A tryptophan sits on the surface of a helix in this Fe-S-cluster oxidoreductase, at a site it shares with several phenylalanines and a scattering of charged side chains. Against it lies a helical minibinder of 81 residues.

Target: METDLIKIKNLTKEKADENWIFRTFLKGYDNENLDSIVHKLFKQVSEAIDCTSCGNCCKEIQPILKKIDINKLSKSLHITPDQFITNYVNKDEDGDSRLYKLPCPFLKGNKCTEYESRPAACISYPHLDKKDFFFRLIGVVNNYSICPIVFNVYEGLKSELNSEFIDFMKDFG

Starting binder: SKLREALEYLLKEILGIRGFKGKLVVRMAEYAVKRLMKKKGMSEEEVIKLISEFLKKAKKKKLSNQEIDEEMDKFVIRILQ

Modelled complex:
């Protein structure tokens, strides 16, 4: 298991082409066992890595905020939802509401000060326990350099599917 | 496959895509077509028409091969949801 964020960022640069080629392989790997393989790896990696001591996703990712998330956070902060939107929410290019800046304003040290009121996106991050893993593939490659759990699950997939990936690469010639 | 050859021609004509990274975009387009046919029951011709329209917009925006790949994923996911 690799957990050193500096080493992970260096490996991301080194493996950039490999990671995109492997993503292409995975999108064509429409095998009903893929979710099962990912969920097994996610369980193993999550048991080995303590996310509560990391905090890097709070430094690098602006989570999507739904109305219920905004209501929970505004209540916890003792402000109105409109005040929360004005002070903490931006629209992205796709029209989704996101936390307005990085690092997250609720990150202190490596801990979330609004842990009990976390948005759904933060609770479920990195989303690798969800069904239909192929919907997560852009997120997985983007999060590979950010989250040690995503890094190690993705590297584990390369190991689990190595023979199939080698065969895919031969088709490229 | 005849589908892959058709997409290869289309991507070359619209975007001038070549080389190894171009082959990756062709494979991504092929998988997008197959998923839409399988999960939405769309005909090959309907999906190729949608992909062609997407590619013409991507050309106007001067997207890189990787940006085209990412935007095609978003496009397909929105249709499937």
């Amino acid at each position: 298991m690799e957990t050193d964020l500096i080493k992970i960022k260096n490996l991301t640069k080194e493996k950039a082409d490999e990671n995109w080629i492997f993503r292409t392989f995975l999108k064509g790997y429409d095998n009903e066992n893929l979710d099962s393989i990912v969920h097994k790896l996610f369980k193993q990696v999550s048991e080995a890595i303590d996310c509560t001591s990391c905090g890097n996703c709070c430094k690098e990712i602006q989570p999507i905020l739904k109305k219920i998330d905004i209501n929970k956070l505004s209540k916890s902060l003792h402000i109105t939802p409109d005040q929360f939107i004005t002070n903490y929410v931006n629209k992205d290019e796709d029209g989704d509401s996101r936390l307005y800046k990085l690092p997250c304003p609720f990150l202190k040290g490596n801990k979330c000060t609004e842990y009990e009121s976390r948005p759904a996106a933060c609770i479920s991050y990195p989303h690798l326990d969800k069904k239909d893993f192929f919907f997560r593939l852009i997120g997985v490659v983007n999060n590979y350099s950010i989250c040690p759990i995503v890094f190690n699950v993705y590297e584990g997939l390369k190991s689990e599917l190595n023979s199939e990936f080698i065969d895919f690469m031969k088709d490229f010639g | 496959s005849k589908l892959r050859e058709a997409l290869e021609y289309l991507l070359k004509e619209i975007l001038g895509i070549r080389g190894f990274k171009g082959k990756l975009v062709v494979r991504m387009a092929e998988y997008a077509v197959k998923r839409l046919m399988k999960k939405k029951g769309m005909s090959e011709e309907e999906v190729i028409k949608l992909i062609s329209e997407f590619l013409k917009k991507a050309k106007k925006k001067k997207l890189s091969n990787q940006e085209i790949d990412e935007e095609m994923d978003k496009f397909v996911i929105r249709i499937l949801q």

All the structures and binding outcomes here come from computational prediction, and none has been measured.

At the start, the binder's second helix runs past the target's Ile21, Thr24, Phe168 and Phe172, while its fourth helix meets the target's Trp20, Arg23, Lys27 and Phe135. Each round edits the incumbent, the best design so far, and is judged against it.

The first round, K23E/D73E, is predicted to be very harmful. The binder's Lys23 had rested on the target's Phe172, and its Asp73 had formed salt bridges with the target's Arg23 and Lys27. The edited binder cannot be placed reliably, so we cannot tell whether the charge reversal or the longer acid is responsible.

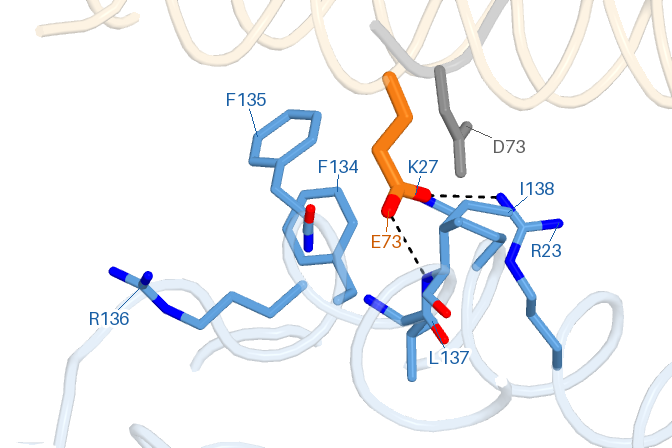
D73E near the target's Arg23, Lys27 and Ile138, with the old side chain gray, the new one orange and target residues blue. These views use one predicted model apiece and draw its polar contacts as dashes; the text goes by what most predictions agree on, which may be fewer bonds.

With R27E, predicted affinity falls steeply. The binder's Arg27, on the second helix, lies against the target's Phe168 and Phe172 and pairs with its Asp171. Glutamate yields no dependable bound model, plausibly because it presents a negative charge to that aspartate.

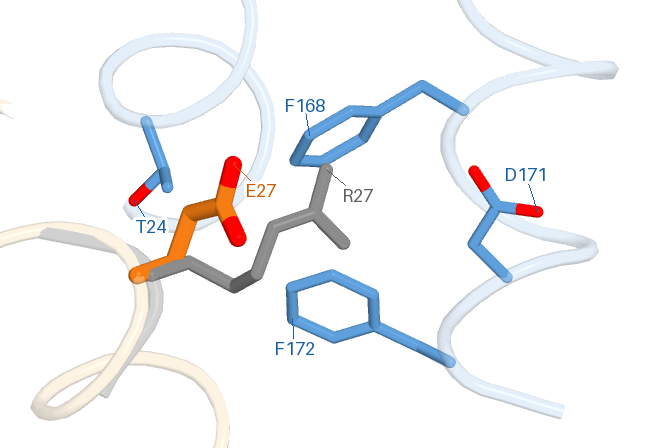
R27E with the target's Thr24, Phe168, Asp171 and Phe172.

Next comes K39R/Q66R, which is expected to help. The binder's Lys39 had no lasting partner, whereas arginine forms a salt bridge with Asp132 in a target loop. On the fourth helix, Arg66 lies on the target's Trp20 as glutamine did, and the binder's Asp69 picks up the target's Lys27. Arginine suits both carboxylates and aromatic faces, so either edit could contribute. Both are carried forward.

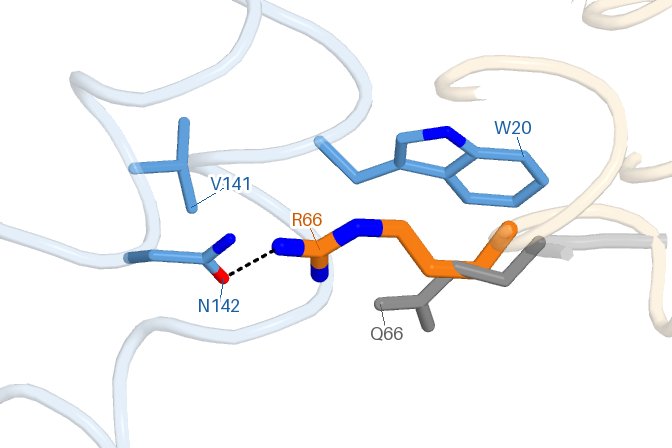
Q66R beside the target's Trp20, Val141 and Asn142.

L24F/R39D is predicted to be harmful. Phenylalanine at binder position 24 reaches the target's Phe168 but gives up the leucine's contact with Trp20. Aspartate at 39 replaces the bridge to the target's Asp132 with a like charge. The binder's Arg35 takes over that bridge, losing its hydrogen bonds to the target's Asn31 and Lys27 backbone. Repulsion is a reasonable suspect, though the bulkier ring may also matter.

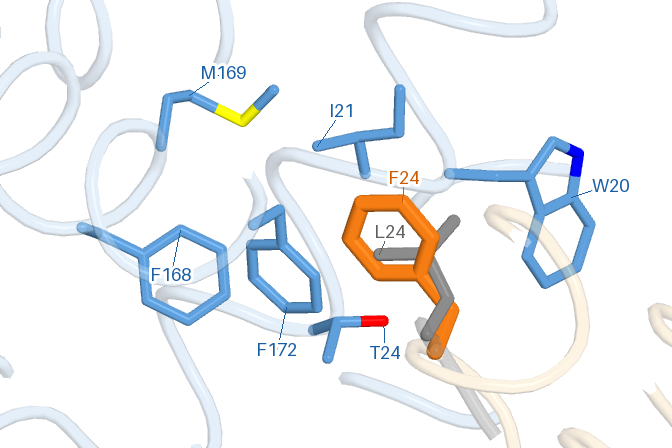
L24F among the target's Trp20, Ile21, Thr24, Phe168, Met169 and Phe172.

Y31F leaves predicted affinity about level. Like the tyrosine, the binder's new phenylalanine covers the target's Thr24, Lys27 and Gly28, and it also touches Phe168, while the binder's Arg35 loses its hydrogen bond to the target's Asn31. The hydroxyl seems dispensable, and the incumbent stays.

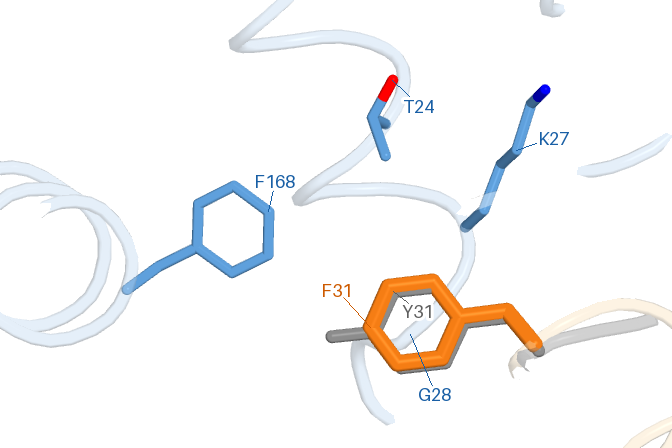
Y31F over the target's Thr24, Lys27, Gly28 and Phe168.

Y31Q/N65M is expected to hurt. The binder's Gln31 keeps the tyrosine's neighbors and adds a hydrogen bond to the backbone of the target's Thr24. Methionine at 65 only grazes the target's Trp20, where asparagine had packed. The binder's Phe20 and Lys21 also come away from the target's Met169 and Trp20, respectively.

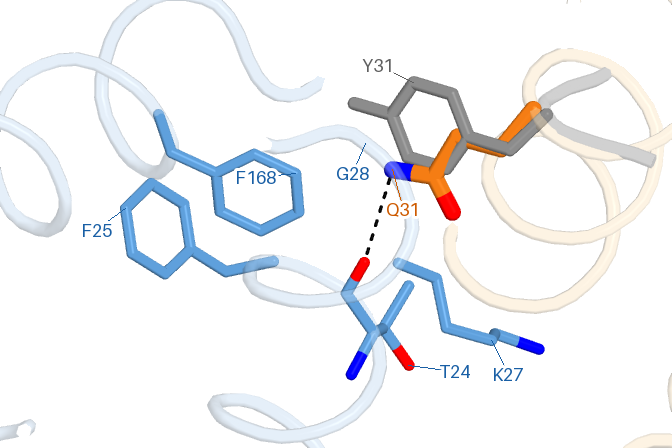
Y31Q with the target's Thr24, Phe25, Lys27, Gly28 and Phe168.

For Y31Q alone, predicted affinity falls sharply. The same backbone hydrogen bond forms, and the binder's Arg35 loses its bond to the target's Asn31. Y31F lost that too without penalty, so the missing ring is the likelier cause: a flat face can cover the space above the target's Gly28 better than a flexible amide. The comparison also hints that N65M softened the previous loss.

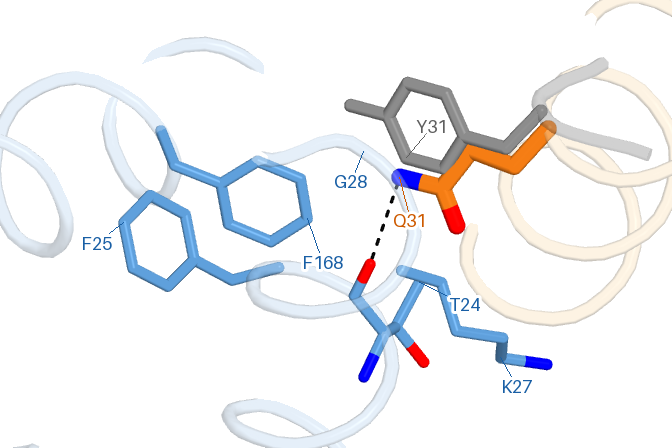
Y31Q as a single edit, near the target's Thr24, Lys27 and Gly28.

Predicted affinity falls with Y31S/R78H. Of the tyrosine's partners on the target, serine retains only Lys27. The binder's Arg78 had merely brushed the target's Asp94, and histidine finds no regular partner. This fits a preference for a ring at 31, although the contacts do not explain why the pair fares less badly than glutamine alone.

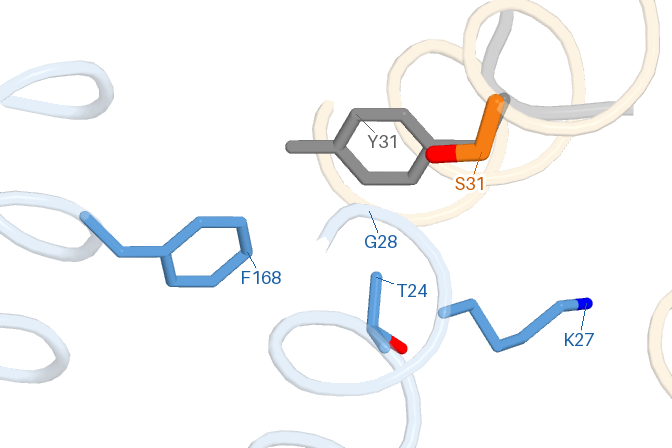
Y31S beside the target's Thr24, Lys27, Gly28 and Phe168.

D69Y is expected to hurt badly. In the incumbent, the binder's Asp69 hydrogen-bonds to the target's Trp20 and bridges to its Arg23 and Lys27. With tyrosine, no convincing complex emerges. A large neutral ring probably cannot stand in for a compact carboxylate among these donors and positive charges.

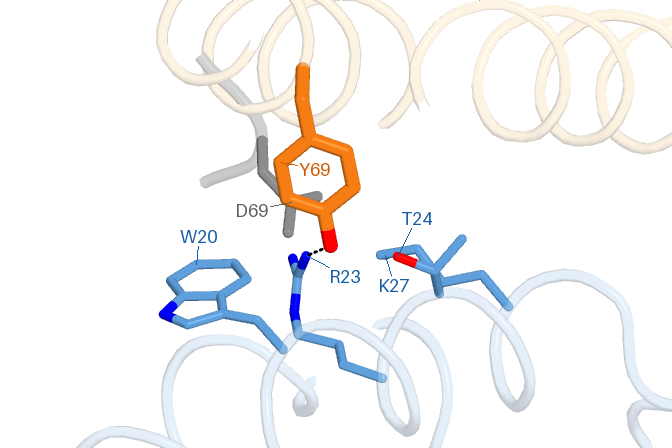
D69Y with the target's Trp20, Arg23, Thr24 and Lys27.

N65I is predicted to be helpful. The binder's Asn65 had touched the target's Trp20; isoleucine makes no persistent target contact, but the binder's Asp69 now packs against that ring. The benefit may be indirect, through local helix geometry, and the contacts do not settle it. Ile65 joins the incumbent.

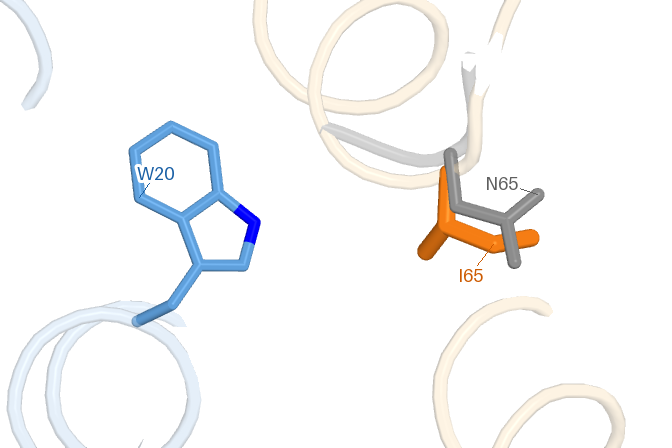
N65I near the target's Trp20.

R27H/V76M brings a large fall in predicted affinity. Histidine at binder position 27 still meets the target's Phe168 and Phe172 and adds Thr24, but the salt bridge to Asp171 is gone. Methionine at 76 loses the valine's contact with the target's Phe134. Either loss could matter, though the first echoes R27E.

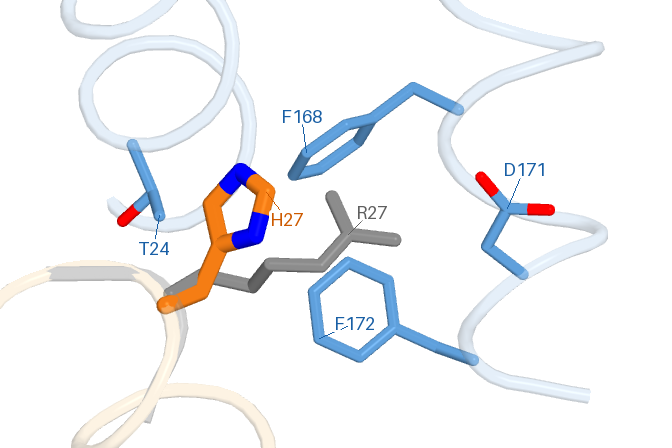
R27H among the target's Thr24, Phe168, Asp171 and Phe172.

R27I/R66E is predicted to be strongly harmful. Isoleucine keeps the aromatic contacts of the binder's Arg27 without pairing with the target's Asp171. The binder's Arg66, which in the incumbent now bridges to the target's Asp17, becomes a glutamate that loses this bridge and scarcely reaches Trp20. The link from the binder's Arg39 to the target's Asp132 disappears as well, so the damage is spread across the interface.

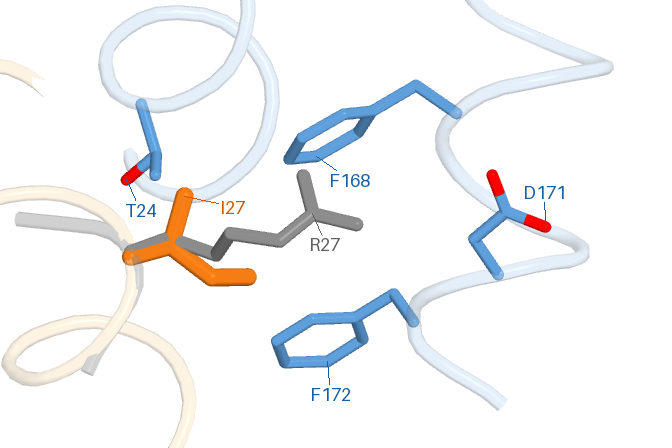
R27I with the target's Thr24, Phe168, Asp171 and Phe172.

With Y31F/A32S, predicted affinity rises. The binder's Phe31 touches the same target residues as the tyrosine, and position 32 stays out of steady contact as either alanine or serine. Elsewhere, the binder's Met28 and Gln81 gain the target's Thr24 and Phe135, respectively, while its Asp69 lets go of the target's Lys27. Y31F alone was neutral on an earlier incumbent, so the serine or the new background may matter, but the contacts offer no clear mechanism. Both edits are kept.

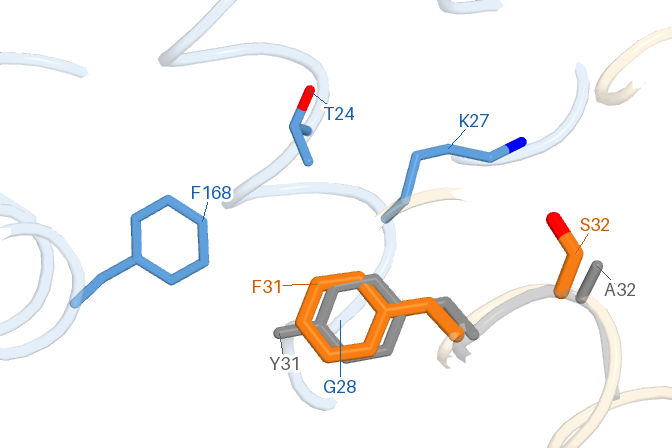
Y31F/A32S, shown with the target's Thr24, Lys27, Gly28 and Phe168.

R27M/R66F is expected to hurt greatly. The binder's Met27 still lies on the target's Phe168 and Phe172, and its Phe66 on the target's Trp20, but the bridges to Asp171 and Asp17 are lost. Nonpolar packing apparently cannot replace the charges, though their separate shares are unknown.

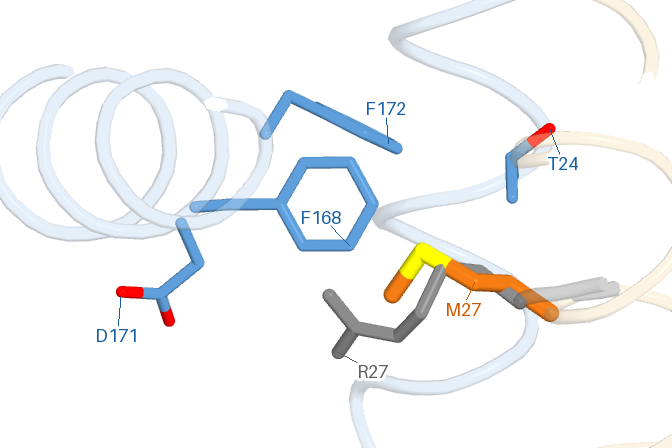
R27M beside the target's Thr24, Phe168, Asp171 and Phe172.

Under L24F/F31R, predicted affinity drops steeply. The binder's Leu24 had nestled among the target's Trp20, Ile21, Thr24 and Phe172, and its Phe31 had covered Gly28. No trustworthy bound arrangement remains to inspect. Crowding at 24 is possible, as is an arginine placed too near the target's Lys27.

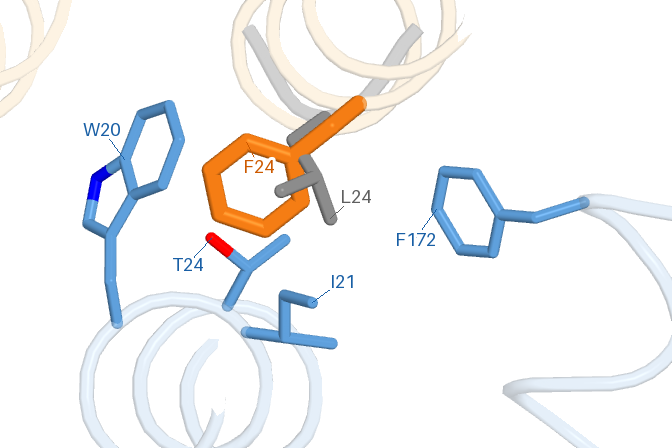
L24F among the target's Trp20, Ile21, Thr24 and Phe172.

The best design overall carries Y31F/A32S/K39R/N65I/Q66R. Its predicted affinity is far above that of the start, and its interface is modelled with confidence.

Final binder: SKLREALEYLLKEILGIRGFKGKLVVRMAEFSVKRLMKRKGMSEEEVIKLISEFLKKAKKKKLSIREIDEEMDKFVIRILQ

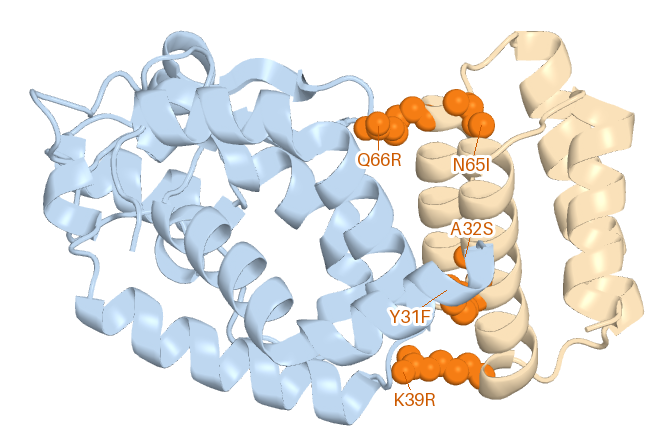
The final complex, with the target pale blue, the binder pale orange and the side chains that differ from the start as orange spheres.

The predictions favor a binder with a nonpolar center and matched charges around it. On the binder's second helix, they favor Arg27, which spans the target's Phe168 and Phe172 and pairs with Asp171, and an aromatic ring at 31 over the target's Gly28. On its fourth helix, they favor Asp69 facing the target's Trp20 and Arg23, with isoleucine preferred to asparagine at 65.

Support is less direct where edits came only in pairs: the binder's Leu24 in the center, its Arg39 and Arg66 opposite the target's Asp132 and Asp17, and its Asp73 opposite the target's Arg23 and Lys27. The binder's Phe20, Ile77 and Leu80 add nonpolar packing but were never varied. The predictions argue against acids facing the target's aspartates, against polar side chains in place of the ring at 31, and against trading a salt bridge for hydrophobic bulk.